# Stepwise redesign of an antibody Fv against sirohydrochlorin ferrochelatase

The target was sirohydrochlorin ferrochelatase from Gammaproteobacteria.

Target sequence: MKSLLLVAHGSRRAESNIEIATLAARLADKASGEYDIVEHAFLELADPLIPDGIERCIAKGATSVQVIPYFLARGTHVADDIPEQVAIKQAEYPDMDIRITRYLGTSDEMVDVLLTLAR

Starting Fv, numbered sequentially along each chain: VH: EVQLVESGGGLVQPGGSLRLSCAASGFSVRKFAMHWVRQAPGKGLEWVAYIDTYDDSTSYADSVKGRFTISADTSKNTAYLQMNSLRAEDTAVYYCARLPYFGSPNSPNIRVNTRSYWGQGTLVTVSS VL: DIQMTQSPSSLSASVGDRVTITCRASQSISNWLAWYQQKPGKAPKLLIYSASSLQSGVPSRFSGSRSGTDFTLTISSLQPEDFATYYCQQTYSLPLTFGQGTKVEIK

A model of the two together, with the target as the first chain:
């Protein structure tokens, strides 16, 4: 079973975290037939944290986990912190297929998205 | 049980070619990147090459660029190192390995690996 | 390329001594550093990953730490089986690079 884990920074504002959970649910609907499991997690400030999000995928029967960083720009969080948090769970499951995709801000479609928003 | 077994080492003259093989068991080379690391007699460890078959990405140490080619056959669960234009300084024990690596976020896909597995090594001697 | 400068190149110590080996990265590598032990005629064995995380099955007398770009492997009480050569390796970016090694000899 293939899984996606949508990862955001997390916020003290509950509304922001609810937006991420809602986006993950919409992603799950769209990914139906390709991915069997879609979860979300946060780097900090909100639950679930990244290791717990990965564990939820595994507990549901995932044989692979693709971590999608919901970040617009490269910074220390994307470069260092997300891989460090993934490593916690990878150490517990040393042969699990866990991958980190390019972060959202690198998408080729980003210019089109911005123009859509301006209209 | 993870196991890596190198083969193909031997004596070769300068300018010659040799192909090393690394048969993996206990994991899939499709899931984890494979590395070659060498150690010249009495010297330290030198990373040589990397392949990730997920996106067919490769990388090489400067000392071997243009002369060595890493490849893999996922159907045989085997990685290879094609060594051309061999020089005396290429004389070493060659290990295939699965190494810890937390690649750049600019890469199209990053495999997080916290374990290390090494083969027994195969000796390559480049001498007249 | 990231250069790893390891020191000392060799040391001698007695059983029970505290041993410290250092590695300096030529640029920031965050916590992405591994420590290996290699005994003669054998492949290297991973001791520490991510600068300070102890690999399963490695004795607790081994520890790793980081201060900026300086990394330290500590053996709190040297044992006879700890006679070996130790290497650091940055695990941050390709090409991967090793330190030059530290040979630990027991007096």

Every structure and binding effect described here was predicted by computation, and none was measured.

## The heavy-chain CDR-H3 loop and neighbouring positions

In step 1, with heavy-chain p.Ile110Val + p.Arg115Ile in place, predicted binding stayed about level. Val110 kept the backbone-to-backbone hydrogen bond with target strand residue Ile100, and Ile115 lay against target Pro94 as the arginine had. Heavy-chain Asn109 and Val112 gained backbone hydrogen bonds to target Arg99 and Ile98, respectively, while Val112 lost its contact with target Ala87. These shifts brought no evident net benefit, and the starting Fv remained the working design.

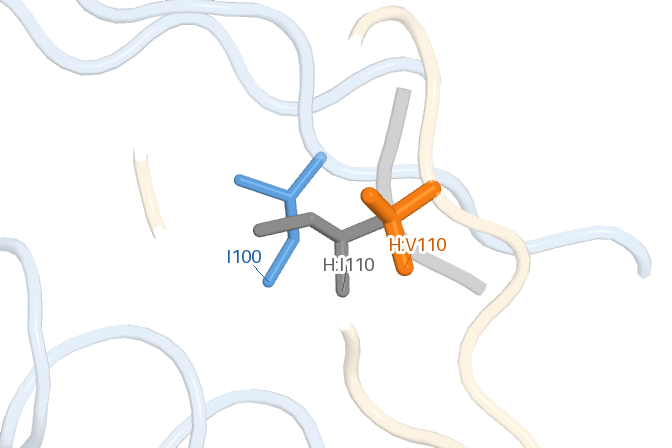
Heavy-chain p.Ile110Val beside target Ile100, with the old side chain in gray, the new one in orange and the target in blue. The close-ups each come from a single predicted structure, whose polar contacts are dashed; the text counts only contacts that most of the models share.

Step 2, heavy-chain p.Phe102Leu + p.Asn109Gln, was predicted to improve binding over the working design. Phe102 had rested on target helix residues Pro83 and Ala87, whereas leucine met only Pro83. Asn109 had merely grazed the target, but the longer glutamine packed against target Arg99. Light-chain Ser30 also gained a hydrogen bond to target Glu84, although some packing on target Ile100 and Asp80 was lost. Either the added reach or an easier fit on the helix may have helped, and both replacements were carried forward.

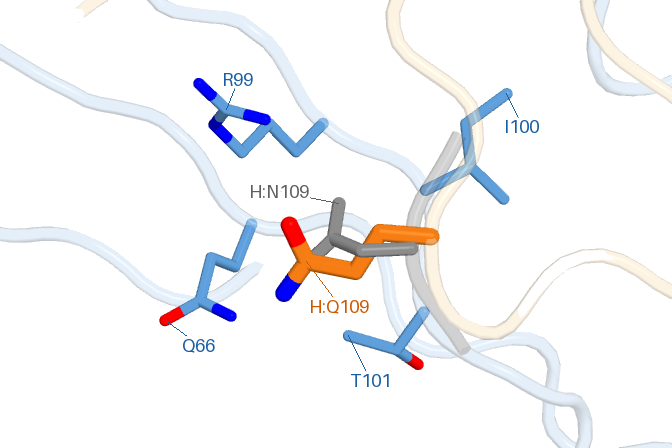
Heavy-chain p.Asn109Gln with target Gln66, Arg99, Ile100 and Thr101.

In step 3, the variant with heavy-chain p.Tyr54Phe + p.Ile110Tyr + light-chain p.Ser30Glu decreased in predicted affinity. Phe54 still lay against target Arg99, and Tyr110 kept its backbone bond while extending to target Pro83. In CDR-L1, Glu30 exchanged the serine's hydrogen bond with target Glu84 for a salt bridge with target Arg74, but came close to target Asp80. Repulsion from this acidic patch was a plausible, though not isolated, cause. The variant was discarded.

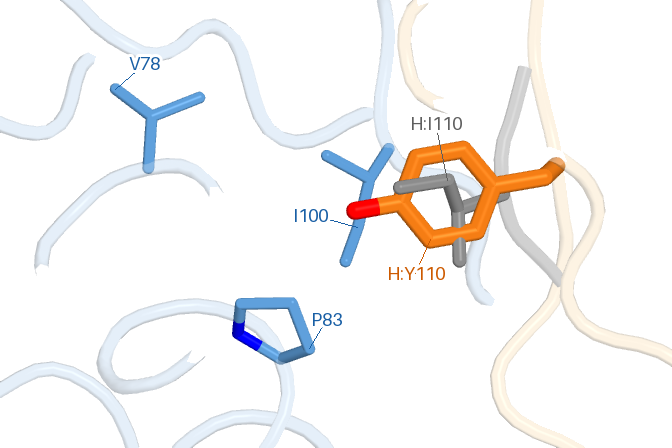
Heavy-chain p.Ile110Tyr with target Val78, Pro83 and Ile100.

## Light-chain CDR-L3 and the heavy-chain periphery

In step 4, with heavy-chain p.Gly26Ser + p.Asn113Thr + light-chain p.Tyr92Arg in place, modelled binding rose. Position 26 had no stable target contact before or after, and Thr113 gave up a marginal one with target Gln90. Light-chain Tyr92 had only brushed target Asp80, whereas arginine formed a salt bridge with it. This charge pairing seemed the likeliest source of the gain, which came although heavy-chain Arg98 lost its hydrogen bond to the target Pro94 backbone. All three replacements entered the working design.

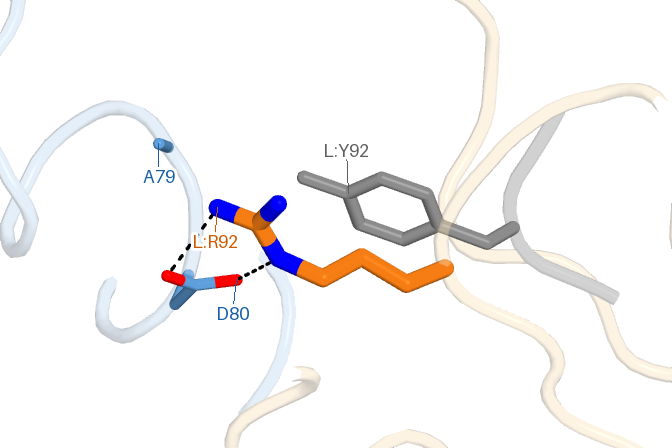
Light-chain p.Tyr92Arg with target Ala79 and Asp80.

For step 5, heavy-chain p.Phe32Pro + p.Tyr54Phe + p.Pro108Thr, the prediction was weaker binding than the working design's. Proline removed the packing of Phe32 against target Asp95 and may also have constrained the CDR-H1 backbone. Phe54 stayed on target Arg99, and position 108 remained at the margin near target Thr101 and Arg102. The lost packing offered the simplest explanation, although Phe54 had now appeared in two unfavourable variants. None of the replacements was kept.

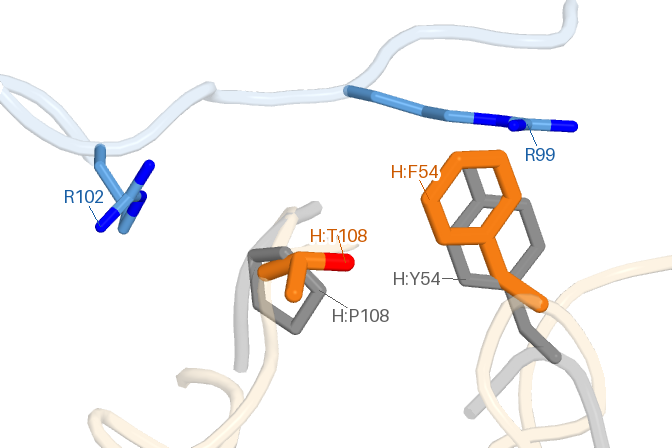
Heavy-chain p.Pro108Thr + p.Tyr54Phe with target Arg99 and Arg102.

In step 6, the computed affinity of the heavy-chain p.Asn106Asp + p.Arg115Ser variant increased. Asn106 had skimmed target Arg102, while Arg115 had touched target Pro94 and hydrogen-bonded to the target Ala91 backbone. Neither new residue engaged the target consistently, so the contacts did not explain the gain. The pair was carried forward.

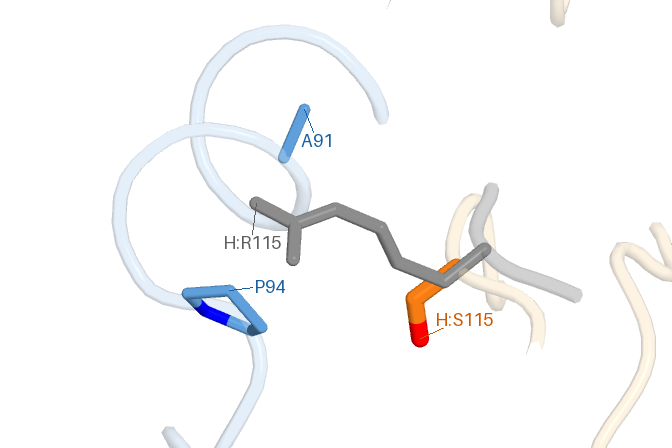
Heavy-chain p.Arg115Ser with target Ala91 and Pro94.

## Around the target strand

In step 7, with heavy-chain p.Arg30Ser + p.Lys31Asn + p.Tyr54Val in place, predicted binding was essentially level. Positions 30 and 31 made only glancing contact with target Arg99 before and after, and the short valine reduced the tyrosine's packing on it to a light touch. Removing two positive charges near an arginine might have eased repulsion, but no net advantage emerged, and the working design stood.

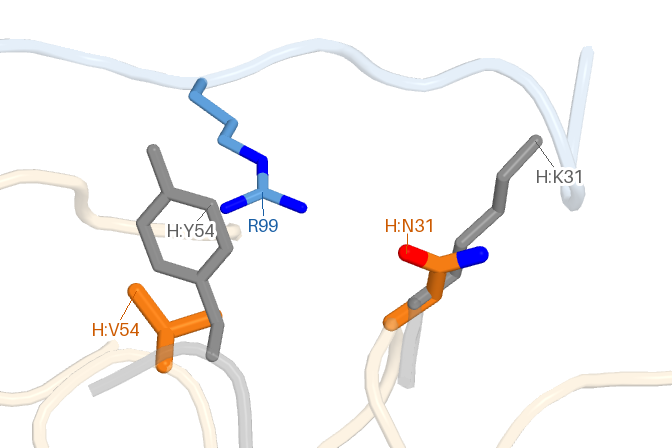
Heavy-chain p.Tyr54Val + p.Lys31Asn with target Arg99.

Step 8, heavy-chain p.Gln109Lys + p.Thr114Gly + light-chain p.Tyr49Phe, was predicted to weaken binding greatly. Lys109 preserved the glutamine's hydrogen bond to target Gln66 but placed a positive charge against target Arg99. Gly114 lost the threonine's packing on target Ala87, which the framework residue Phe49 now reached in addition to target Ala91. Despite some new contacts elsewhere, light-chain Arg92 approached the like charge of target Arg74, and light-chain Ser30 lost its bond to target Glu84. Repulsion and a more flexible loop may both have contributed, and the variant was set aside.

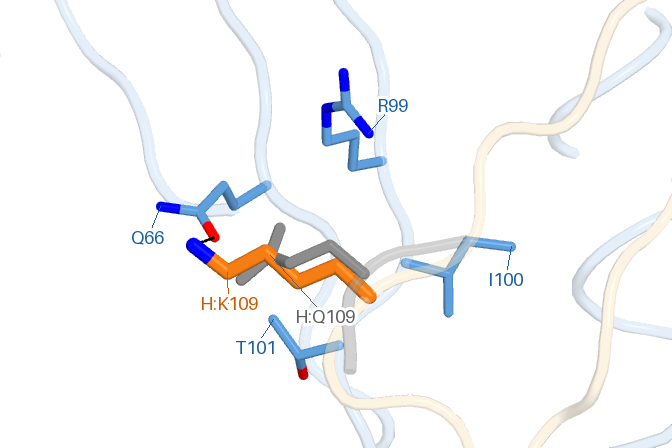
Heavy-chain p.Gln109Lys with target Gln66, Arg99, Ile100 and Thr101.

In step 9, the predicted affinity of the heavy-chain p.Lys31Asn + p.Tyr54Val variant was broadly maintained. Asn31 grazed target Asp97 and Arg99, Val54 again scarcely reached Arg99, and light-chain Ser30 ceased to pack against target Asp80. The variant differed from that of step 7 only in retaining heavy-chain Arg30, which suggested that this arginine mattered little. The working design was unchanged.

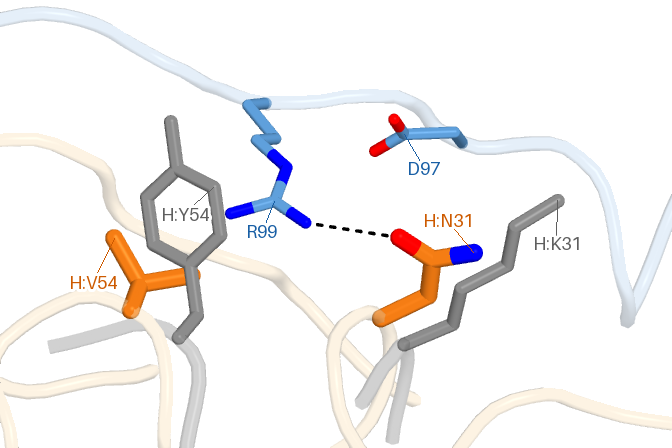
Heavy-chain p.Lys31Asn + p.Tyr54Val with target Asp97 and Arg99.

## The target helix and the adjoining hydrophobic surface

In step 10, with heavy-chain p.Leu102Trp + p.Pro105Gly in place, modelled binding fell sharply. Tryptophan kept the leucine's contact with target Pro83 and added a hydrogen bond to the target Ala79 backbone, while position 105 stayed in faint contact with target Arg74. Heavy-chain Val112 gained packing, but light-chain Ser30 lost its bond to target Glu84. The bulky ring may have disturbed the fit along the helix, or glycine may have loosened a loop that proline had stiffened. Neither replacement was retained.

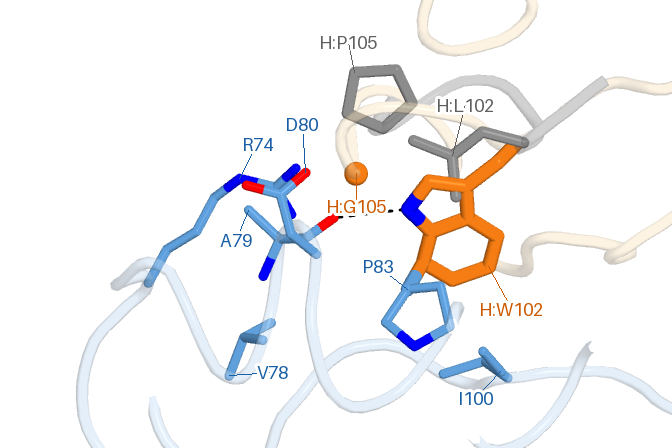
Heavy-chain p.Leu102Trp + p.Pro105Gly with target residues including Arg74, Ala79 and Pro83.

For step 11, heavy-chain p.Tyr54Val + p.Leu102Tyr, binding was computed to be weaker than in the working design. Val54 this time packed against target Arg99, and Tyr102 lay on target Ala79 and Pro83, hydrogen-bonding to the Ala79 backbone. However, heavy-chain Gln109 lost its bond to target Gln66, and light-chain Ser30 its packing on target Asp80. Since Val54 had been tolerated twice, Tyr102 was the likelier cause, in keeping with leucine having fared better than each aromatic residue there. The variant was dropped.

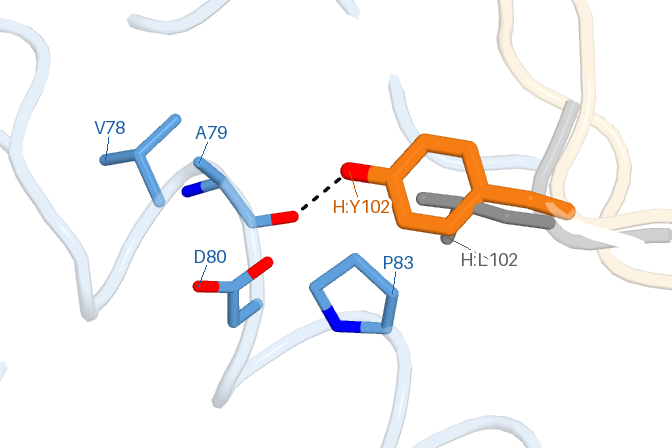
Heavy-chain p.Leu102Tyr with target Val78, Ala79, Asp80 and Pro83.

In step 12, the predicted affinity of the heavy-chain p.Ile110Asp + p.Val112Leu variant decreased greatly. Ile110 had paired its backbone with target Ile100, and Val112 had rested on target Pro83 and Ala87. The variant could not be placed reliably on the target, so its contacts were unknown. Both original residues were β-branched and suited to an extended backbone; losing that preference, or bringing a carboxylate to a hydrophobic surface, may have disrupted the loop. The working design was retained.

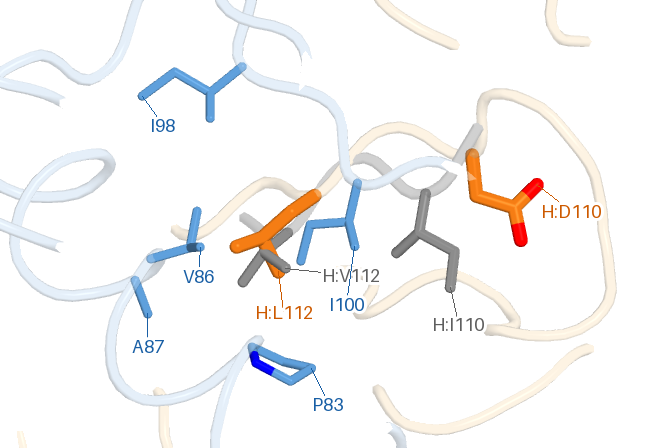
Heavy-chain p.Val112Leu + p.Ile110Asp with target Pro83, Val86, Ala87, Ile98 and Ile100.

## The heavy-chain loops near target Asp95 and Arg99

In step 13, with heavy-chain p.Phe32Arg + p.Asp52Tyr + p.Tyr54Trp in place, predicted binding rose. Where Phe32 had packed against target Asp95, arginine hydrogen-bonded to that residue's backbone. Position 52 had no stable contact before or after, and Trp54 presented a broader ring to target Arg99, an arrangement that can favour cation–π interaction. Heavy-chain Gln109 gained a hydrogen bond to the same arginine, while heavy-chain Arg98 and Arg111 lost their salt bridges to target Asp95 and Asp97. No single replacement could be credited, and all three were carried forward.

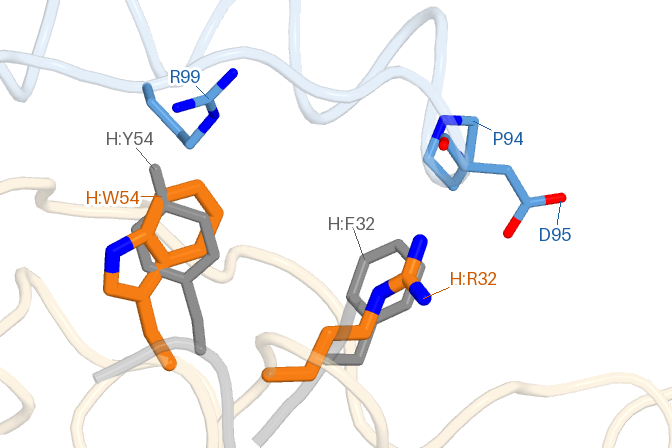
Heavy-chain p.Phe32Arg + p.Tyr54Trp with target Pro94, Asp95 and Arg99.

Step 14, heavy-chain p.Gln109Met + p.Ile110Gln + p.Thr114Leu, was predicted to weaken binding relative to the working design. Methionine replaced the glutamine's hydrogen bonds to target Gln66 and Arg99 with packing alone. Gln110 kept the backbone pairing, and Leu114 spread from target Ala87 to Gln90 and Ala91. Among other shifts, heavy-chain Asp106 gained a salt bridge with target Arg74, while heavy-chain Arg111 neared the positive charge of target Arg99. The added contacts apparently did not offset the lost hydrogen bonds or other costs, and the variant was rejected.

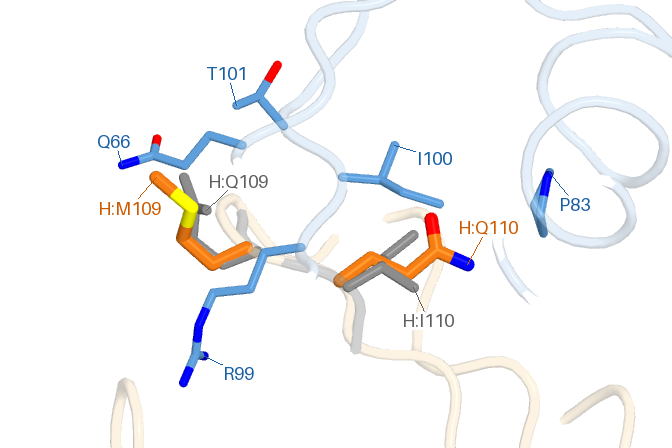
Heavy-chain p.Gln109Met + p.Ile110Gln with target Gln66, Pro83, Arg99, Ile100 and Thr101.

## The interface as a whole

The best design was that of step 13, which also carried the replacements from steps 2, 4 and 6. It was predicted to bind far better than the starting Fv, with moderate confidence in its modelled interface.

Final sequence: VH: EVQLVESGGGLVQPGGSLRLSCAASSFSVRKRAMHWVRQAPGKGLEWVAYIYTWDDSTSYADSVKGRFTISADTSKNTAYLQMNSLRAEDTAVYYCARLPYLGSPDSPQIRVTTSSYWGQGTLVTVSS VL: DIQMTQSPSSLSASVGDRVTITCRASQSISNWLAWYQQKPGKAPKLLIYSASSLQSGVPSRFSGSRSGTDFTLTISSLQPEDFATYYCQQTRSLPLTFGQGTKVEIK

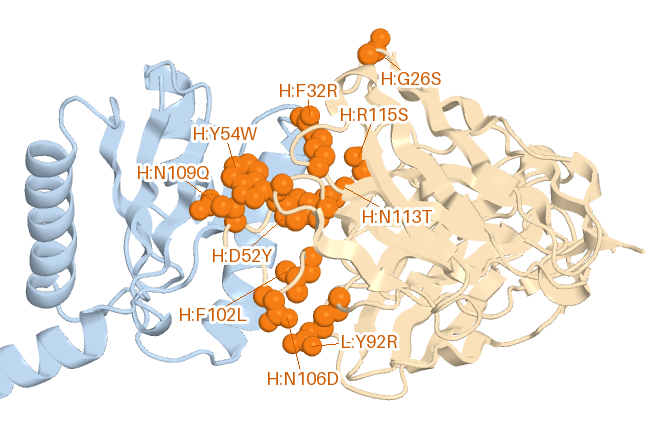
The final complex, with the target in pale blue, the binder in pale orange and side chains differing from the start as orange spheres.

The predictions favoured a CDR-H3 loop spanning the target's strand and helix, although each preference was inferred from combined replacements. On the strand side, heavy-chain Ile110 paired its backbone with target Ile100, and valine was also tolerated. A long, neutral amide at heavy-chain 109 bonded to target Gln66 and Arg99, while heavy-chain Trp54 covered Arg99 and heavy-chain Arg32 reached the target Asp95 backbone. On the helix, the modest side chains of heavy-chain Leu102, Val112 and Thr114 suited target Pro83 and Ala87. The acidic target residues Asp80 and Glu84 were best met by a positive charge at light-chain 92 and hydrogen-bond donors at light-chain 30 to 32.

The predictions disfavoured variants with an acid at light-chain 30 or, in the heavy chain, aromatic bulk at 102, lysine or methionine at 109, polar or aromatic residues at 110, proline at 32, or glycine at 105 or 114. Extra contacts alone were a poor guide: the predicted preference was for matched charge and close fit around an intact backbone pairing.